Our target is a phage associated protein.

Target sequence: MNYIHFFSVELPDFMARNNQVAQTLGFGSERYWFWTVDAIAEICKKYHDDELVVKQFGLLFEWLEKQAEGVAQ

Starting nanobody, numbered sequentially along the chain: QVQLVESGGALVQPGGSLRLSCAASGFTDPYLMASWYRQAPGKEREWVAAIMVVIGYRSYEDSVKGRFTISRDDARNTVYLQMNSLKPEDTAVYYCARYVREDGESETYWGQGTQVTVSS

Predicted starting complex, target first:
């Protein structure tokens, strides 16, 4: 049950906030990454460092980093 | 009182290796991320590597990928930077940093720096 809420509410909400912060602080900026680290850590703590939640954010963080570098193109 | 102390900086020849250490003391809260930065003379401090503790993700600046490795030893409350295949361009003062969250607020704590010099 917690996983349905995580994928249908928590994760989409994180992505929406992440996009907004990226516009405000500059995607890939130091402040953007600090915000992202904070947000992920807070959500992982809310879900008691659940293995699935942690791994999902690991994949997502890797994706965001590759997008921000642009150089990996 | 919190403290980060870097060590391991030295003078080495190109192609050499060094292992930097960042020992922490006095921290009561767990940290979210540990990072290494460096600053060459006359240049701005630049990010080198980071490890995100909760998800275990390690990230590196492009010019050091494949040569540098960040790691942590929780028992010693220490973060390391293994630097291989060193180049003159790696010459800088290296700083460690910890990003710590306390009561909804986050702060970055810095060490004093350790000098790395790569020259023939």
């Amino acid at each position: 049950m917690n996983y349905i809420h995580f994928f249908s509410v928590e994760l989409p909400d994180f992505m929406a906030r992440n996009n907004q912060v990226a516009q405000t602080l500059g995607f890939g900026s130091e402040r953007y990454w600090f915000w992202t680290v904070d947000a992920i850590a807070e959500i992982c703590k809310k879900y008691h460092d659940d293995e699935l939640v942690v791994k999902q954010f690991g994949l997502l963080f890797e994706w965001l980093e590759k997008q921000a570098e642009g150089v990996a193109q | 009182q919190v403290q980060l102390v870097e060590s391991g900086g030295a003078l080495v020849q190109p192609g050499g290796s060094l292992r930097l250490s960042c020992a922490a003391s006095g921290f009561t809260d767990p940290y979210l991320m540990a990072s290494w930065y460096r600053q060459a003379p006359g240049k701005e401090r630049e990010w080198v590597a980071a490890i995100m503790v909760v998800i275990g993700y390690r990230s590196y600046e492009d010019s050091v990928k494949g040569r540098f490795t960040i790691s942590r030893d929780d028992a010693r409350n220490t973060v390391y930077l293994q630097m291989n295949s060193l180049k003159p361009e790696d010459t800088a003062v290296y700083y460690c940093a910890r990003y710590v969250r306390e009561d909804g607020e986050s702060e970055t704590y810095w060490g004093q720096g350790t000098q790395v010099t790569v020259s023939s």

Every structure and binding outcome here is computed, not measured.

## Trial 1: Position 101

We begin with Arg101→Lys in the binder's CDR3, where arginine forms a salt bridge with target Asp38. On this prediction, the swap would make binding no different. Lysine only grazes Asp38, which suggests that the bridge contributes little here. The starting design remains our parent, the best design so far, on which the next trial builds.

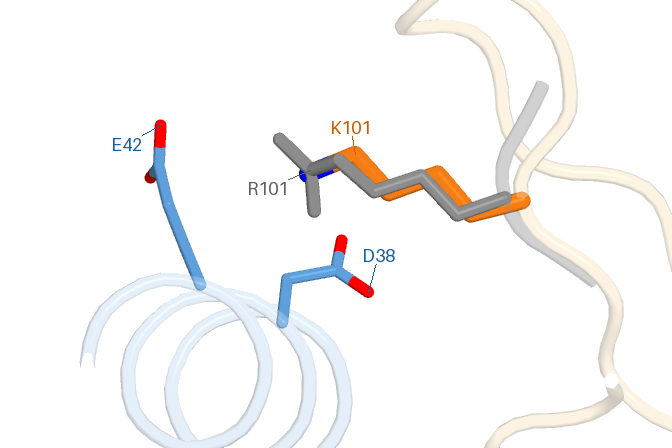
Arg101→Lys, with the old side chain in gray, the new one in orange, and target Asp38 and Glu42 in blue. The close-ups each come from a single predicted structure, whose polar contacts are dashed; the text counts only contacts that most of the models share.

## Trial 2: Positions 52 and 99

Next come Met52→Gly and Tyr99→Asn. Met52, in CDR2, rests against target Val37, Ile40 and Phe61. Tyr99, in CDR3, covers target Phe34, Val37 and Asp38, hydrogen bonding to the aspartate.

Relative to the parent, the pair makes a far poorer predicted binder, with no reliable placement on the target. Lost hydrophobic bulk is the likely cause, though we can't divide the blame.

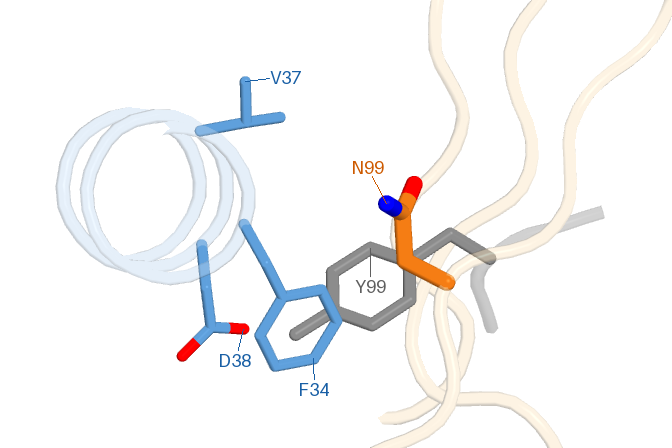
Tyr99→Asn beside target Phe34, Val37 and Asp38.

## Trial 3: Position 57

Now consider Tyr57→His in CDR2. The tyrosine lies against target Phe61, Glu62 and Glu65, with a hydrogen bond to Glu65. As far as predicted binding goes, the swap is beneficial, and we carry it forward.

Histidine makes the same contacts, so they don't explain the gain. Perhaps a smaller, more polar ring suits this acidic stretch of helix.

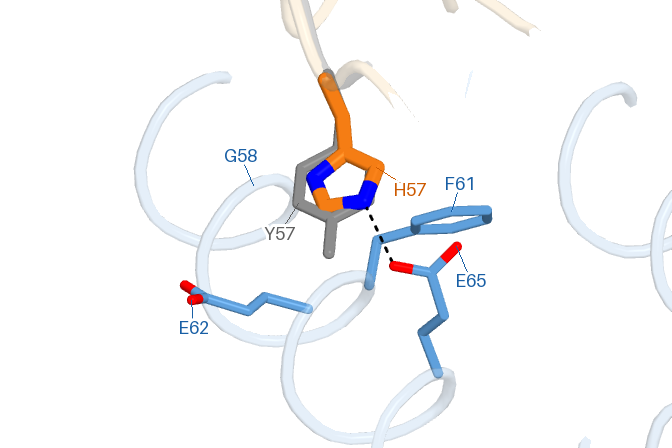
Tyr57→His among target Gly58, Phe61, Glu62 and Glu65.

## Trial 4: Positions 32, 33, 59 and 108

Here we have Leu32→Gly, Met33→Glu, Ser59→Asn and Thr108→Asp. In CDR1, Leu32 touches target Val37, Asp38 and Ala41, while Met33 meets target Phe34 and Val37. Ser59, in CDR2, hydrogen bonds to target Glu65, and Thr108, in CDR3, brushes target Phe34.

On this prediction, the swaps would make binding much weaker. No dependable complex emerges. Plausibly, it is costly to strip away hydrophobic side chains while bringing negative charge toward an acidic surface.

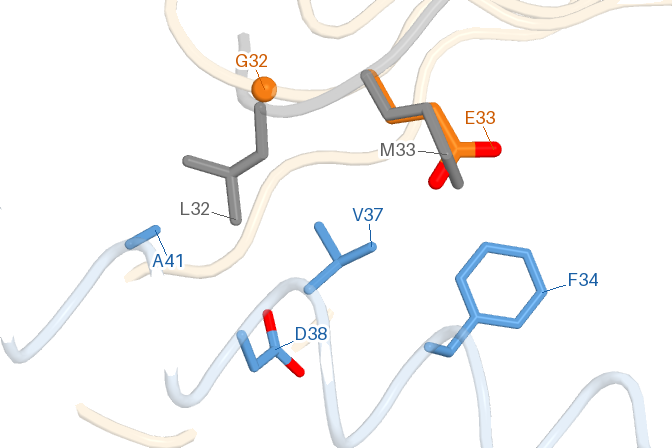
Met33→Glu and Leu32→Gly, laid onto the parent's pose, with target Phe34, Val37, Asp38 and Ala41.

## Trial 5: Positions 32, 55, 99 and 108

This trial combines Leu32→Trp, Ile55→Met, Tyr99→Thr and Thr108→Asn. Leu32 and Tyr99 both contact target Val37 and Asp38, and Thr108 skims target Phe34. Ile55, in CDR2, sits against target Phe57, Gly58 and Phe61.

The result is a far poorer predicted binder than the parent, and its position is uncertain. Tryptophan may crowd the helix, or threonine may leave a gap, but neither is tested alone.

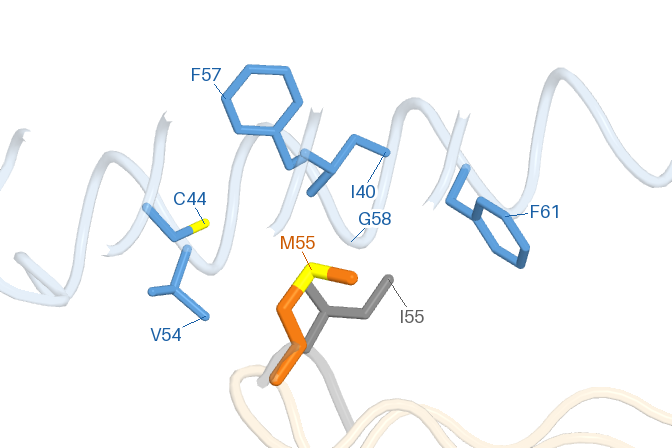
Ile55→Met with target Ile40, Cys44, Val54, Phe57, Gly58 and Phe61.

## Trial 6: Position 101

Arg101→Lys returns, now alongside His57. In this parent, arginine bridges to target Asp38 and Glu42 and leans on the latter. For predicted binding, the swap is neutral, so arginine stays.

Lysine hardly reaches Asp38, and binder Leu32 loses touch with target Val37. Again, the salt bridges seem dispensable, at least while the positive charge remains.

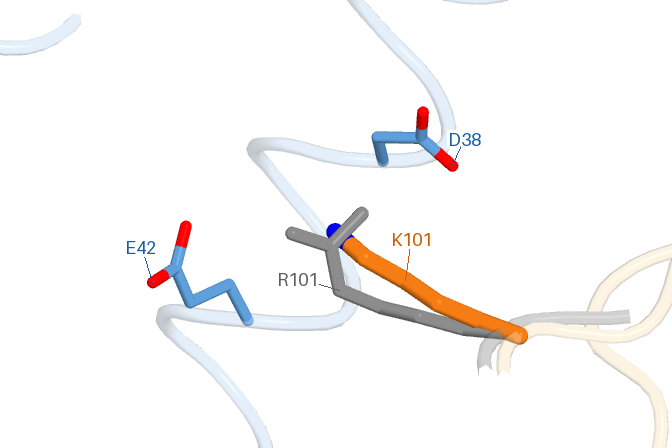
Arg101→Lys opposite target Asp38 and Glu42.

## Trial 7: Position 59

Take Ser59→Arg, replacing a small side chain that hydrogen bonds to target Glu65. On this prediction, the swap would make binding weaker.

Yet arginine forms a salt bridge with Glu65 and lies against both it and target Phe61. Those contacts don't explain the loss. Pinning down a long side chain and removing its water may cost more than the bridge repays in this parent.

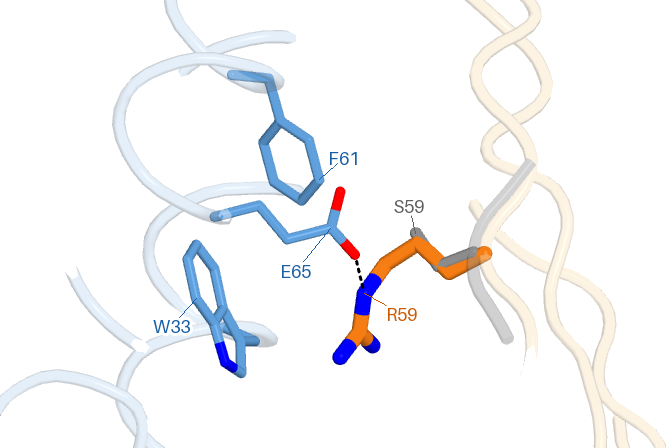
Ser59→Arg near target Trp33, Phe61 and Glu65.

## Trial 8: Positions 32, 54, 55 and 59

Now we have Leu32→His, Val54→Leu, Ile55→Met and Ser59→Asn. The binder's Leu32 meets target Val37, Asp38 and Ala41, and its Val54 touches target Cys44. Ile55 covers target Phe57, Gly58 and Phe61, while Ser59 bonds to target Glu65.

As far as predicted binding goes, the set is highly detrimental. We get no trustworthy arrangement to inspect, but reshaping several hydrophobic contacts together may spoil the fit.

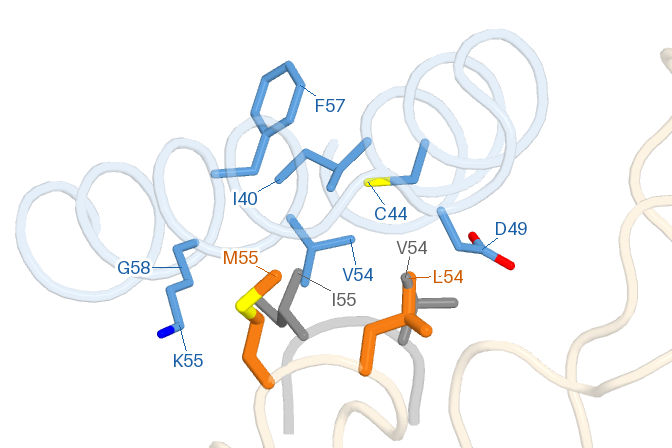
Binder swaps Ile55→Met and Val54→Leu with target residues including Ile40, Cys44, Phe57 and Gly58.

## Trial 9: Positions 52 and 101

This time Met52→Ile accompanies Arg101→Lys. Methionine currently touches target Val37 and Phe61, and arginine pairs with target Asp38 and Glu42. On this prediction, the swaps would make binding stronger, and both enter the parent.

Isoleucine keeps the same partners, while lysine holds both bridges and presses against Asp38. Binder Val54 gains target Ala41, although binder Leu32, Met33 and Tyr99 lose target Val37. Since lysine alone is neutral, isoleucine is the likelier contributor, perhaps because it fills the hydrophobic site with a less flexible side chain.

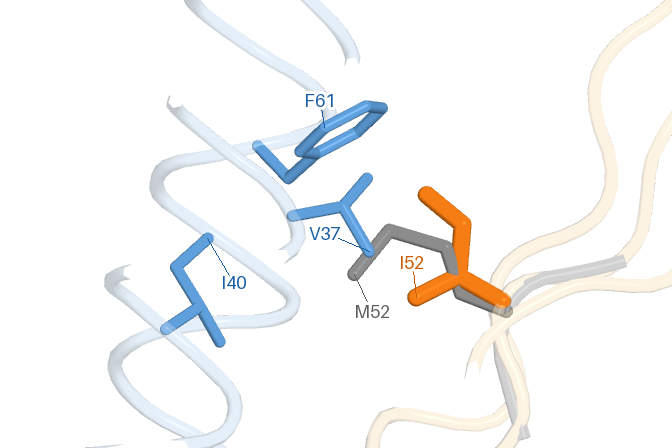
Met52→Ile facing target Val37, Ile40 and Phe61.

## Trial 10: Position 101

What about the reverse swap, Lys101→Arg? Lysine is bridging to target Asp38 and Glu42. Relative to the parent, we get an equivalent predicted binder, so lysine stays.

Arginine keeps both bridges, and binder Ser106 gains a hydrogen bond to target Asp38. Either positive residue seems to serve, which supports Ile52 as the source of the previous gain.

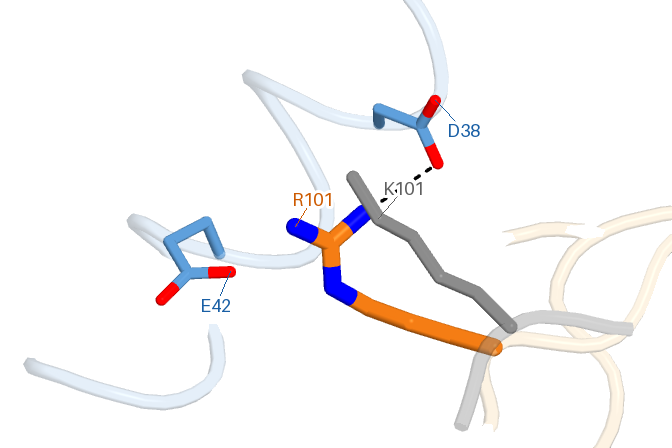
Lys101→Arg beside target Asp38 and Glu42.

## Trial 11: Position 99

Tyr99→Ile replaces a ring that rests on target Phe34 and Asp38 and hydrogen bonds to the latter. For predicted binding, this swap is detrimental. Isoleucine retains Phe34 but loses Asp38 entirely. A short, branched side chain probably can't cover this surface as a ring does.

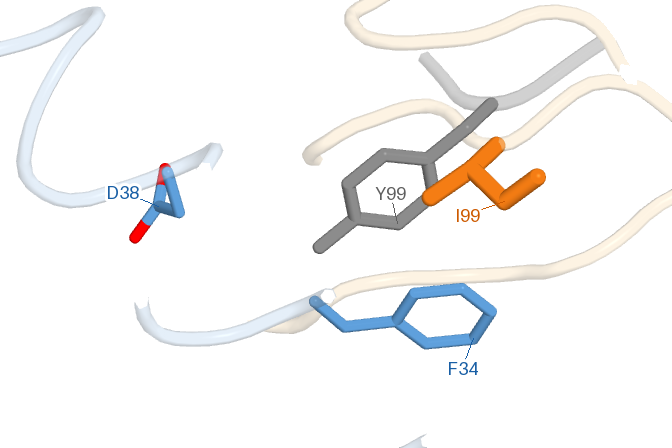
Tyr99→Ile with target Phe34 and Asp38.

## Trial 12: Position 99 again

Tyr99→Met puts a flexible chain in place of that same ring on target Phe34 and Asp38. On this prediction, binding would be weaker.

Methionine reaches both residues, without the hydrogen bond. Elsewhere, binder Met33 regains target Val37, and binder Ser106 bonds to target Asp38. Reach alone apparently isn't enough, and the missing ingredient could be either the flat ring or its hydroxyl.

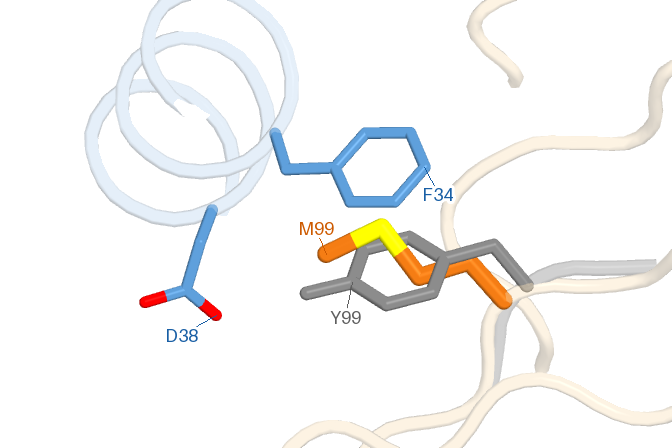
Tyr99→Met with target Phe34 and Asp38.

## Trial 13: Positions 52, 57, 99 and 101

Here are Ile52→Leu, His57→Glu, Tyr99→Leu and Lys101→Arg. Ile52 contacts target Val37 and Phe61, and His57 contacts target Phe61, Glu62 and Glu65. Tyr99 and Lys101 both engage target Asp38.

Relative to the parent, this is a far poorer predicted binder, with no convincing docked position. Glutamate at 57 may be repelled by the target's glutamates, and losing the ring at 99 probably adds to the damage.

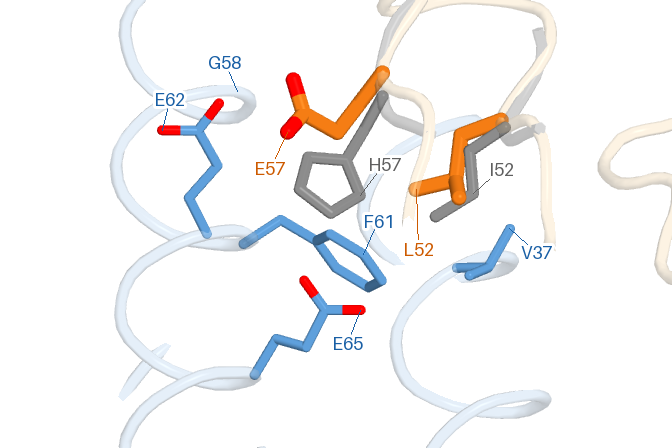
His57→Glu and Ile52→Leu with target Val37, Gly58, Phe61, Glu62 and Glu65.

## Trial 14: Positions 29, 31, 52 and 99

Next we combine Asp29→Phe, Tyr31→Ile, Ile52→Arg and Tyr99→Phe. The first two, in CDR1, replace residues with no lasting target contact. Ile52 sits on target Val37 and Phe61, and Tyr99 on target Phe34 and Asp38.

As far as predicted binding goes, the combination is severely detrimental. The new CDR1 residues remain unengaged. Arg52 keeps Phe61 and bridges to target Glu65 but leaves Val37, while Phe99 holds only Phe34. Putting a charge into the hydrophobic site at 52 is a reasonable suspect.

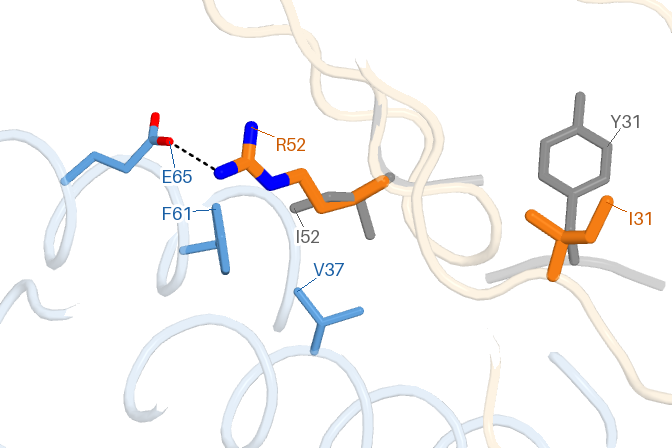
Ile52→Arg and Tyr31→Ile, shown with target Val37, Phe61 and Glu65.

## Trial 15: Positions 56, 59, 99 and 106

Now we combine Gly56→Asp, Ser59→Arg, Tyr99→Phe and Ser106→Thr. Gly56 in CDR2 and Ser106 in CDR3 have no consistent target partner. Ser59 hydrogen bonds to target Glu65, and Tyr99 to target Asp38.

On this prediction, the swaps would make binding stronger, and all four go forward. Asp56 stays unengaged, while Arg59 lies along target Phe61 and bridges to Glu65. Phe99 covers target Phe34 and Asp38, and Thr106 also touches Asp38. We can't credit any one swap, but notice that Arg59, unfavorable alone earlier, is accommodated in this company.

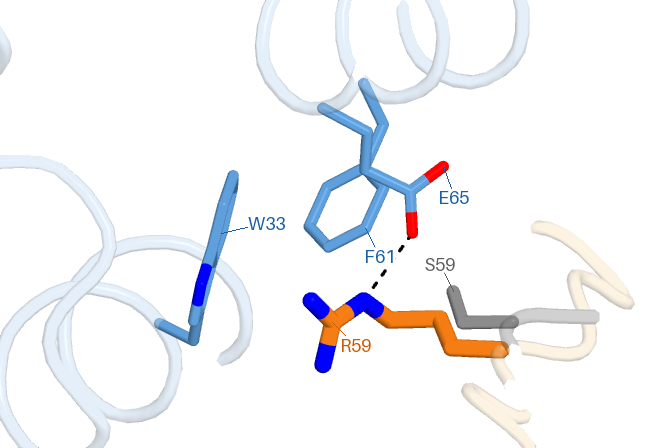
Ser59→Arg alongside target Trp33, Phe61 and Glu65.

## Trial 16: Position 99

Phe99→Tyr restores the hydroxyl to the ring lying on target Phe34 and Asp38. Relative to the parent, the swap makes a far poorer predicted binder.

Tyrosine touches only Phe34, and its old hydrogen bond doesn't return. Packing is also lost between binder Met33 and target Val37, binder Tyr37 and target Glu30, and binder Thr106 and target Asp38. Tyrosine serves in earlier parents, so perhaps the new surroundings, including Thr106, leave its hydroxyl no room.

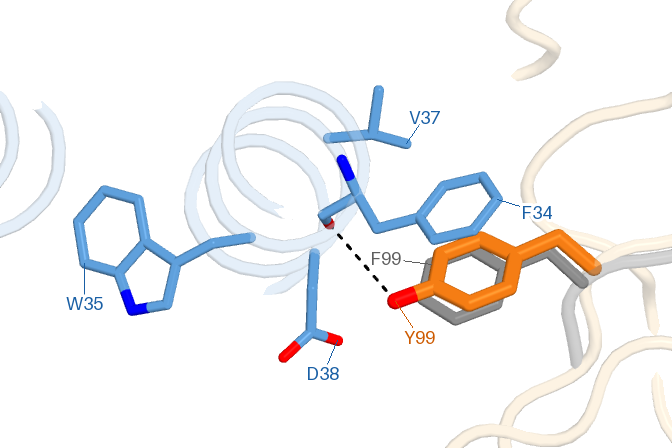
Phe99→Tyr among target Phe34, Trp35, Val37 and Asp38.

## Trial 17: Positions 59, 99, 101 and 106

Consider Arg59→Leu, Phe99→His, Lys101→Tyr and Thr106→Tyr. Arg59 pairs with target Glu65. The other three residues gather around target Asp38, with Lys101 also reaching target Glu42.

For predicted binding, these swaps are strongly detrimental, and the binder can't be placed with confidence. Removing two positive charges and crowding CDR3 with rings could both contribute.

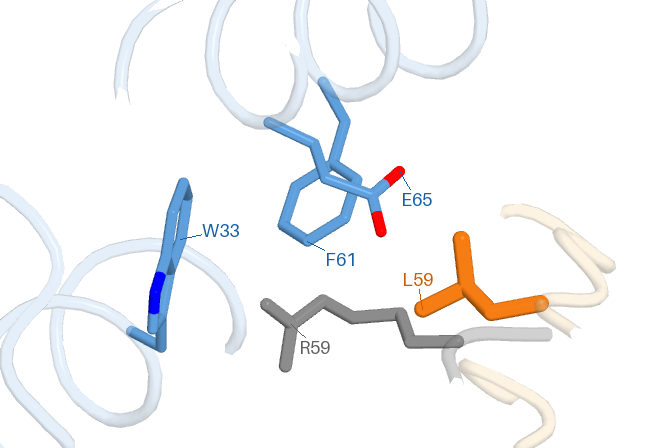
Arg59→Leu near target Trp33, Phe61 and Glu65.

## Trial 18: Position 33

Met33→Gln puts a polar side chain of similar length where methionine meets target Phe34 and Val37. On this prediction, binding would be no different, and we keep methionine. Glutamine makes only glancing contact with those residues, suggesting that close packing here matters relatively little.

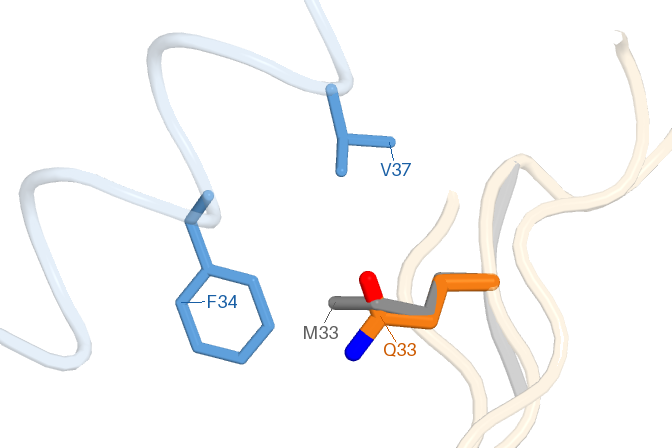
Met33→Gln beside target Phe34 and Val37.

## Trial 19: Positions 52 and 59

Here Ile52→Ala joins Arg59→Leu. Isoleucine spans target Val37 and Phe61, while arginine touches that same Phe61 and bridges to target Glu65. Relative to the parent, the pair makes a much poorer predicted binder.

Alanine reaches only Val37. Leucine contacts target Trp33, Phe61 and Glu65 but cannot form the bridge, and binder Thr106 slips off target Asp38. A cavity at 52, the lost charge, or both may be responsible.

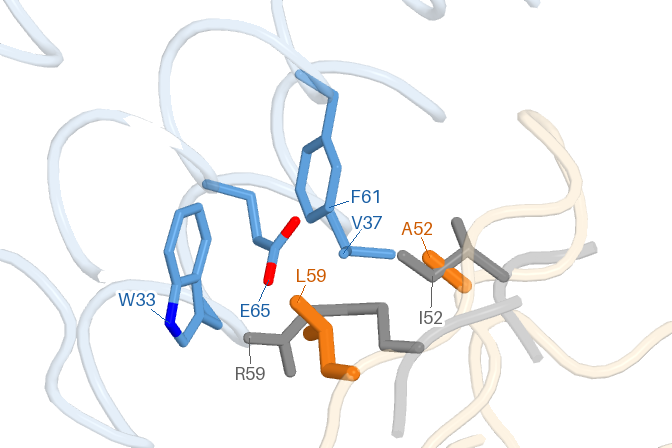
Arg59→Leu and Ile52→Ala with target Trp33, Val37, Phe61 and Glu65.

## What the predictions favor

Our best design comes from trial 15, and its predicted binding is far better than the start's. It carries Met52→Ile, Gly56→Asp, Tyr57→His, Ser59→Arg, Tyr99→Phe, Arg101→Lys and Ser106→Thr, and its interface is modelled with confidence.

Final sequence: QVQLVESGGALVQPGGSLRLSCAASGFTDPYLMASWYRQAPGKEREWVAAIIVVIDHRRYEDSVKGRFTISRDDARNTVYLQMNSLKPEDTAVYYCARFVKEDGETETYWGQGTQVTVSS

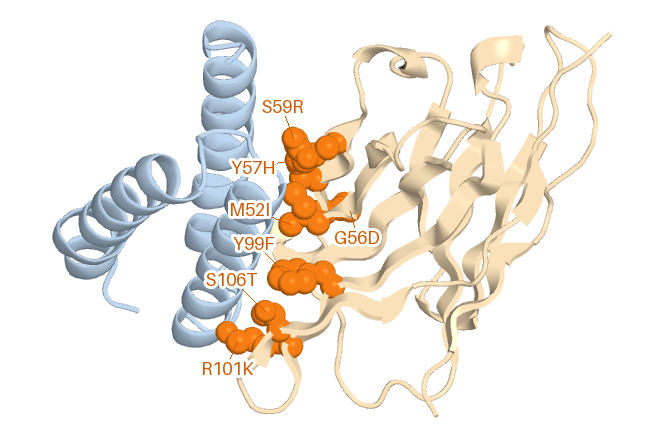
The final complex, with the target in pale blue, the binder in pale orange, and side chains that differ from the start as orange spheres.

So what does this target want? The predictions favor hydrophobic cover for its helices, with polar or positive residues facing the surrounding acids. In CDR2, that means isoleucine at 52 against target Val37 and Phe61, and histidine at 57 bonding to target Glu65. Binder Val54 and Ile55 extend the cover toward target Cys44 and Phe57, though neither is tested alone. Arginine at 59 has support only in combination.

In CDR3, they favor an aromatic ring at 99 over target Phe34 and Asp38, specifically phenylalanine in the final setting, where Thr106 shares that aspartate. Lysine and arginine do equally well at 101, facing target Asp38 and Glu42. In CDR1, position 33 tolerates glutamine.

The predictions discourage aliphatic residues at 99. With less certainty, because the swaps come in groups, they also discourage tiny or charged residues at 52, acids at 33 or 57, and wholesale changes to the packing at 32, 54 and 55. And they give us no reason to add a salt bridge or hydroxyl for its own sake, since the same side chain can fare differently as its neighbors change.